# Substitutions in a minibinder against a probable nicotinate-nucleotide adenylyltransferase

The target is a probable nicotinate-nucleotide adenylyltransferase from an Omnitrophica bacterium.

Target sequence: MKRIGILGGTFNPIHIGHLMIAQAVLEKFNLDKVVFVPACLPPHKSGRGLIAAEHRLRMVRLAVRGNRHLEVSSFEIAKGGKSYSVDTVRYFRRRYPGTKLFFIIGSDHIVKLHTWRDIREVVKMASFVAVYRPGFKTIRSKIRVKSMIIPGVHTSSSDIRRRLVAGKTVKHLIPENVLRYIRKHKLYRLNKT

Starting binder, 63 residues: MKIKNVNLYATPAPDKKGYVDVILQIVYDGKYKFKTFRMNEKELKKFYKDFKKFRKKYFKKYQ

Predicted starting complex, target first:
Amino acid sequence: MKRIGILGGTFNPIHIGHLMIAQAVLEKFNLDKVVFVPACLPPHKSGRGLIAAEHRLRMVRLAVRGNRHLEVSSFEIAKGGKSYSVDTVRYFRRRYPGTKLFFIIGSDHIVKLHTWRDIREVVKMASFVAVYRPGFKTIRSKIRVKSMIIPGVHTSSSDIRRRLVAGKTVKHLIPENVLRYIRKHKLYRLNKT
Amino acid sequence: MKIKNVNLYATPAPDKKGYVDVILQIVYDGKYKFKTFRMNEKELKKFYKDFKKFRKKYFKKYQ
């Protein structure tokens, strides 16, 4: 039976922490693949570092290039609007019939997991995997989750965006081809204060 | 099995004791392998110096 991981996120931008999470879950749970699912975020007036979904999708594709166990789905972007995990899991159930699905989340989502739309149905369709940083204690949840700790997962997209705005290097935080894409398309720049 | 590339990453900032996680991404055979080393600045400087000396000394006789 195939075993497939789903790693949702905004990926604004994708960084090495995301790749380490995907690889660690692949190994820990003997997955055949992990599929990155960039979220569609509604357009809004603020230019507060939110980059168009097409750019985020392309950066994720660049980051996973050359790893045959990592894939990217445009499902949430193509669907548009607010993305609920239940919709994504249903889509993967239909696309990959007869598979075991693993929904990968950061530990920061555990406290509110019980509030996710149709969460009782989601847990019947997929196993949740919560990823912790070293030194953090497991968080109790009303929803069953499998836990794992991944060393070195301390990089955040918001820190990367702040560094880019400030003209500071991000070379050791993101894949080189993603950094080249950011520079080519002049992403994460402030035009005016 | 041949290594296609080795990429170097690190945590964004040192922790309270001055340590970072230095992350090697080894790319080979359509896969990634990650190795993480916890180091402070002094240890990283020494490691770099030792590698630099090894490369210069070991391969100098073939120039």

The site combines nonpolar helix residues of the target (Ile16, Leu19, Met20) with loops around Arg68 and His172. Binder Tyr9, Ile23, Tyr32 and Phe34 lie against this surface, while the binder's backbone forms hydrogen bonds to both loops.

Every structure and binding outcome here is computed, not measured. Each variant is built from and compared with the reference, the best design so far.

## 1. P12Q/G30I/K31D

How does the starting design respond to P12Q/G30I/K31D?

Result: Predicted binding is weaker. In the reference, binder Pro12 rests against target Leu173, while Gly30 and Lys31 adjoin target Arg68. The variant cannot be placed reliably. Losing proline and glycine may reshape the loops, but no single substitution can be blamed.

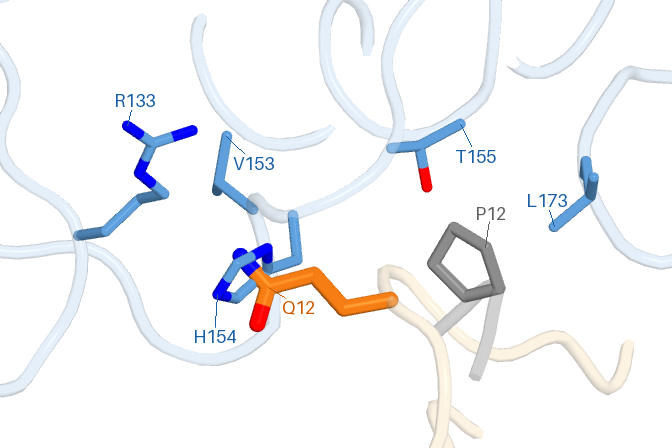
P12Q overlaid on the reference pose near target His154 and Leu173, with the old side chain gray, the new one orange and target residues blue. Here and below, any dashes link polar atoms that lie close in one sampled model; a bond that most other predictions lack is treated as absent in the text.

## 2. G30N

What does G30N do alone?

Result: The variant scores about level with the reference, which stays. Binder Asn30 keeps glycine's backbone hydrogen bond to target Arg68, so this contact does not appear to require glycine.

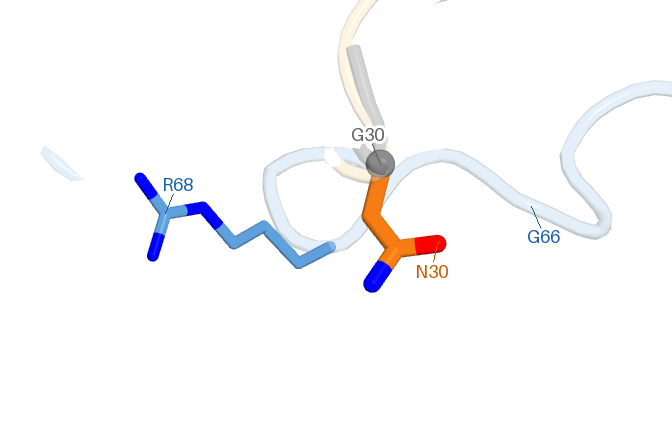
G30N beside target Gly66 and Arg68.

## 3. I23K/Y32L/F34N

What follows from I23K/Y32L/F34N?

Result: The modelled interaction gets weaker. The three original residues together cover target Ile16, Leu19, Met20 and Gln23. No dependable arrangement emerges for the variant, plausibly because charged lysine and polar asparagine suit this largely nonpolar patch poorly and leucine covers less than tyrosine.

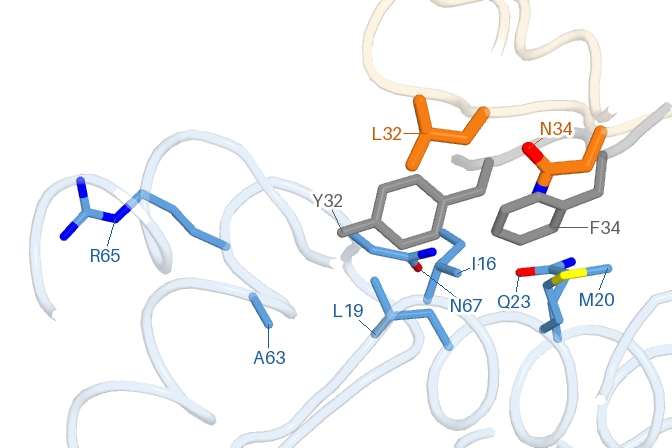
Y32L and F34N overlaid on the reference pose near target Ile16, Leu19, Met20 and Gln23.

## 4. T11L/K31Y/F34W

How does T11L/K31Y/F34W fare?

Result: It scores below the reference. Binder Thr11 originally grazes target Leu173, while Phe34 fits against the target helix bearing Leu19 and Met20. Tryptophan may be too bulky there, though the variant's placement is uncertain and the other substitutions could contribute.

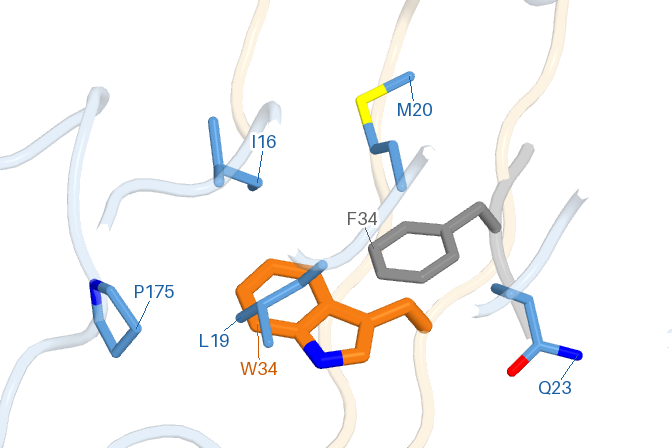
F34W among target Ile16, Leu19, Met20 and Gln23.

## 5. Y32W

What happens when Y32W enlarges an aromatic side chain on the third strand?

Result: Predicted binding is stronger, and this variant becomes the reference. Binder Trp32 retains contact with target Leu19, Asn67 and Leu70. It gives up tyrosine's hydrogen bond to target Ala63 but reaches Val64, and its backbone bonds to target Gln23. The broader ring probably fills this nonpolar spot more fully.

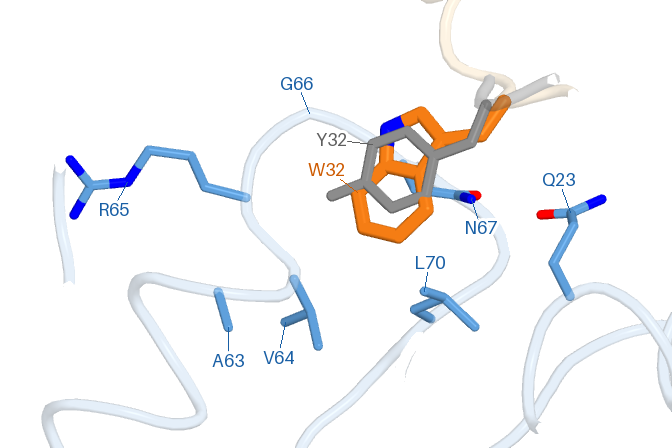
Y32W near target Gln23, Ala63, Val64 and Leu70.

## 6. P12D/G30Y/F34T

Where does P12D/G30Y/F34T stand?

Result: It scores far below the reference and has no reliable placement. Threonine likely cannot replace binder Phe34's broad cover of target Ile16, Leu19 and Met20, although the two loop substitutions may also matter.

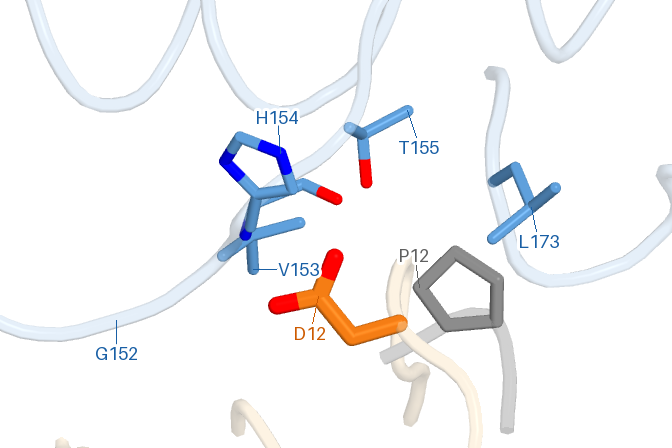
P12D overlaid on the reference pose near target His154 and Leu173.

## 7. Y48E

Does Y48E, in the binder's helix, make a difference?

Result: Predicted binding is essentially unchanged, and the substitution is not kept. Neither side chain makes lasting contact with the target, which probably explains the tolerance.

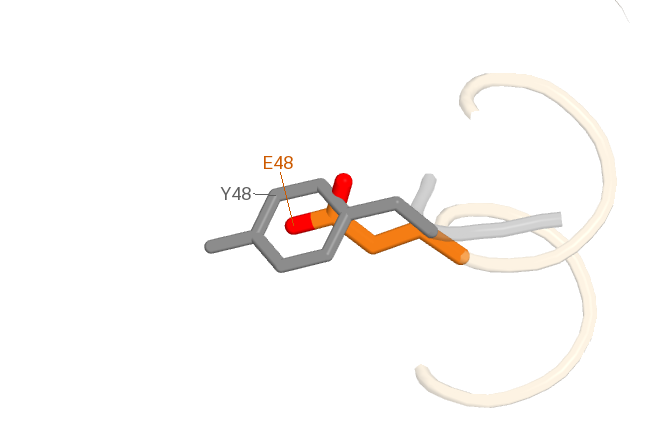
Y48E, with no target residue close enough to draw.

## 8. Y9T/I23L/T36S

What is the effect of Y9T/I23L/T36S?

Result: The modelled interaction gets much weaker. In the reference, binder Tyr9 nestles among target Ile16, His172, Ile174 and Pro175. Binder Ile23 meets target Met20 and Val153, and Thr36 skims that methionine. The variant's position is unresolved, and losing the ring is one possible cause.

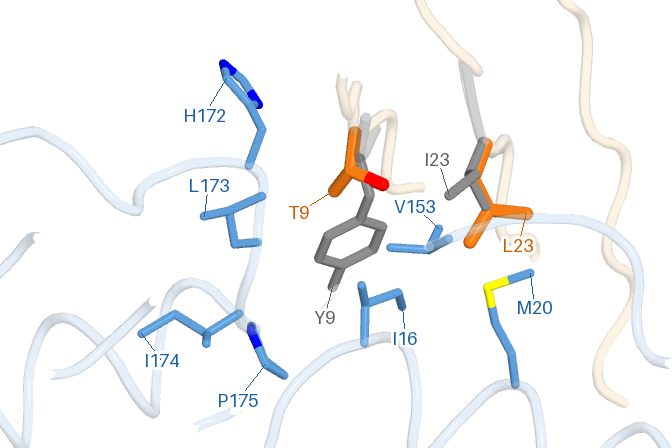
Y9T and I23L overlaid on the reference pose near target Ile16, Met20 and His172.

## 9. Y9R/D21G/K31R

How does Y9R/D21G/K31R compare?

Result: It is far inferior by the score, with no trustworthy model of the complex. Binder Arg9 would bring charge beside nonpolar target Ile16 and Ile174, and Gly21 could loosen the binder's second strand. These effects cannot be separated from that of K31R.

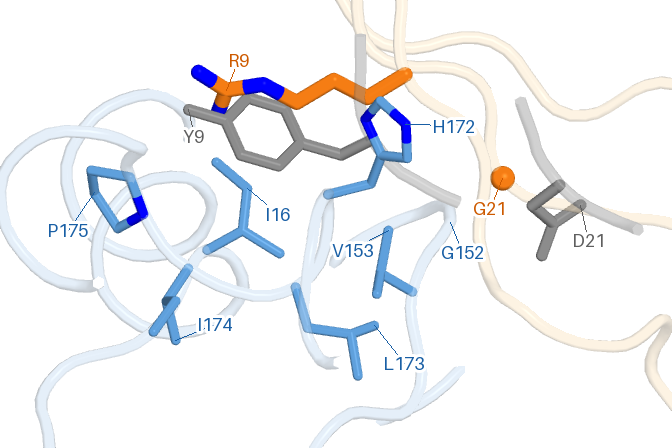
Y9R and D21G near target Ile16, Gly152 and His172.

## 10. W32L

What does the aliphatic substitution W32L do?

Result: Predicted binding is much weaker, and the binder no longer settles convincingly on the target. Leucine is hydrophobic but presumably too small to span target Leu19, Val64, Asn67 and Leu70 as tryptophan does.

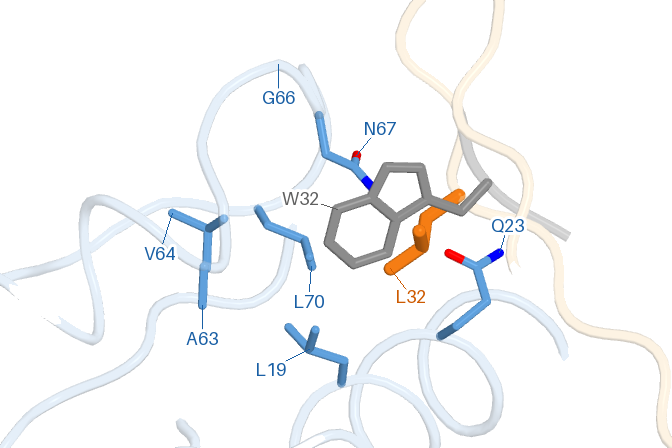
W32L among target Leu19, Val64, Asn67 and Leu70.

## 11. A10L

What comes of A10L on the first strand?

Result: The variant is inferior by the score. Binder Leu10 keeps the backbone hydrogen bond with target His172 and adds packing there, while binder Asp21 gains a hydrogen bond to target His154. These contacts do not explain the decline.

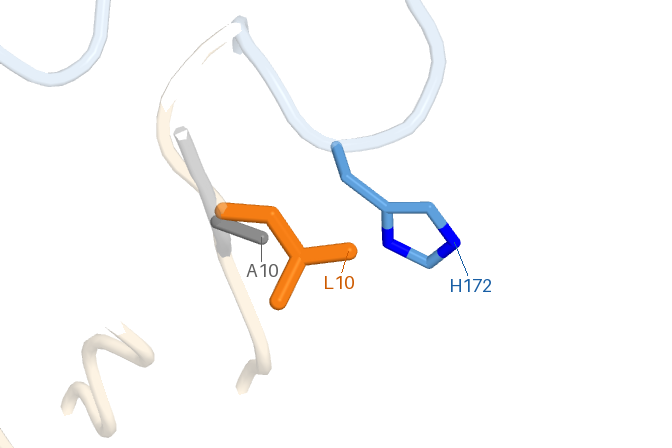
A10L beside target His172.

## 12. Y9F

Does removing a hydroxyl with Y9F matter?

Result: The modelled interaction gets far weaker, and the binder's placement becomes uncertain. Phenylalanine keeps the ring that lies against target Ile16 and Pro175, so the hydroxyl appears important. Binder Tyr9's packing contacts do not reveal why.

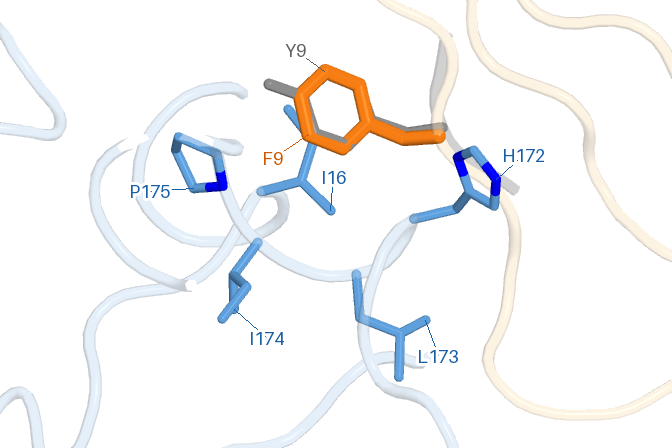
Y9F near target Ile16, His172, Ile174 and Pro175.

## 13. K31E

How does the charge reversal K31E perform?

Result: It scores about the same and is not carried forward. Binder Lys31 sits near the likewise positive target Arg68, whereas Glu31 forms a salt bridge with it and touches target His69. Solvent exposure may limit what that pairing is worth.

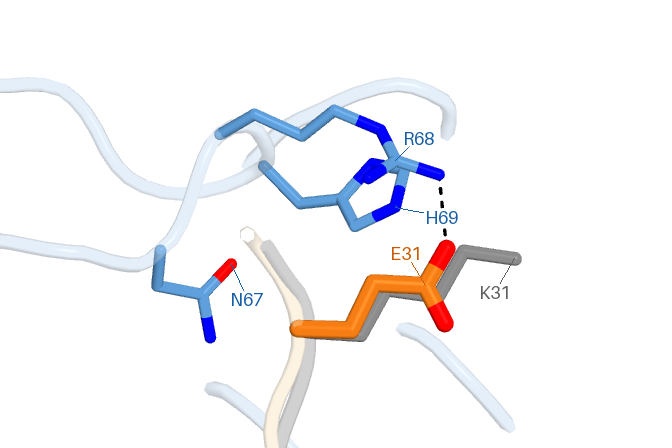
K31E beside target Arg68 and His69.

## 14. D21N

What changes when D21N swaps an acid for an amide?

Result: The variant is superior by the score and becomes the reference, keeping Y32W. Binder Asp21 only brushes target Gly152, but Asn21 forms a hydrogen bond to its backbone, plausibly because an amide can donate one where a carboxylate cannot. Binder Lys31 is also no longer close to target Arg68.

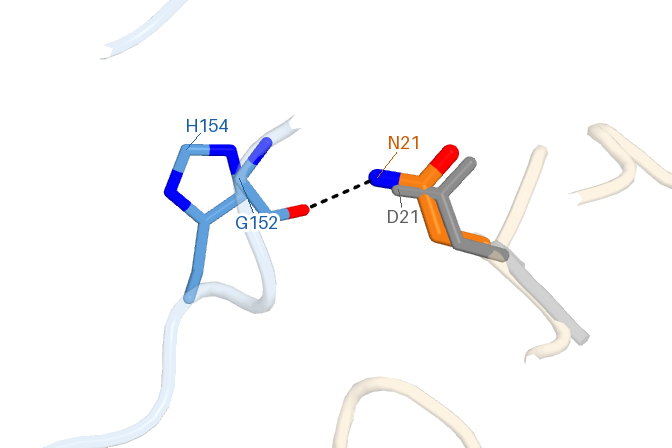
D21N near target Gly152 and His154.

## 15. A10V/D15E/Q25R

What does A10V/D15E/Q25R produce?

Result: Predicted binding is much stronger, and all three substitutions are kept. Binder Val10 preserves the backbone bond with target His172 and adds packing. From positions previously without steady contact, binder Glu15 lightly touches target Pro134 and His154, and binder Arg25 grazes target Leu19 and Ala63.

Nearby, binder Thr11 gains a hydrogen bond to the backbone of target Gly152. Binder Pro12 leaves target Leu173 and joins binder Pro14 against target His154, while binder Ile23 loses target Val153. This rearrangement may underlie the gain, but no one substitution can be credited. Packing at His172 seems insufficient, since A10L adds it too.

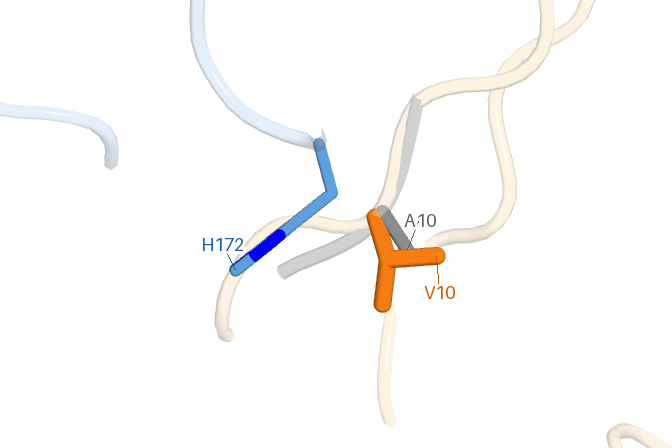
A10V beside target His172.

## The resulting design

The best design overall is A10V/D15E/D21N/Q25R/Y32W. It scores far above the start, with a confidently predicted interface.

Final sequence: MKIKNVNLYVTPAPEKKGYVNVILRIVYDGKWKFKTFRMNEKELKKFYKDFKKFRKKYFKKYQ

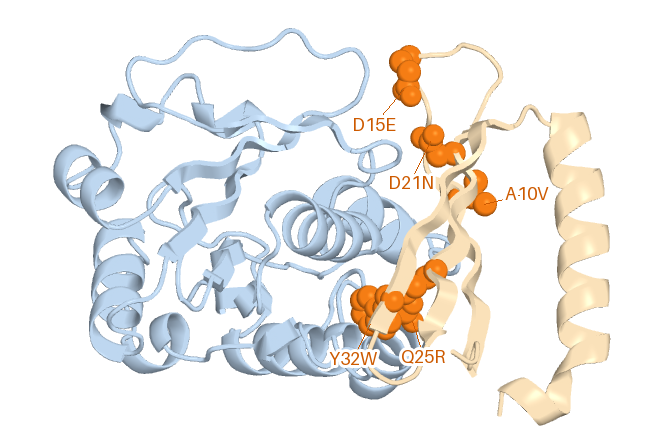
The whole final complex, with the target pale blue, the binder pale orange and side chains that differ from the start as orange spheres.

## What does this target want from a binder?

The predictions favor an aromatic and nonpolar binder face: tyrosine, hydroxyl included, at position 9 and tryptophan at 32. Binder Phe34 and Ile23 complete the cover around target Met20, though neither is tested alone.

Around this core, they favor backbone hydrogen bonds from binder position 10 to target His172, and from positions 29 and 30 to target Arg68. In the best model, neutral binder Asn21 rests against target Gly152, binder Thr11 supplies the hydrogen bond there, and binder Pro12 and Pro14 meet target His154. Binder Val10, Glu15 and Arg25 are supported only as a set.

The predictions argue against leucine at binder positions 10 and 32, phenylalanine at 9 and, less certainly, small polar or charged residues in the core. A salt bridge from position 31 brings no clear computed benefit.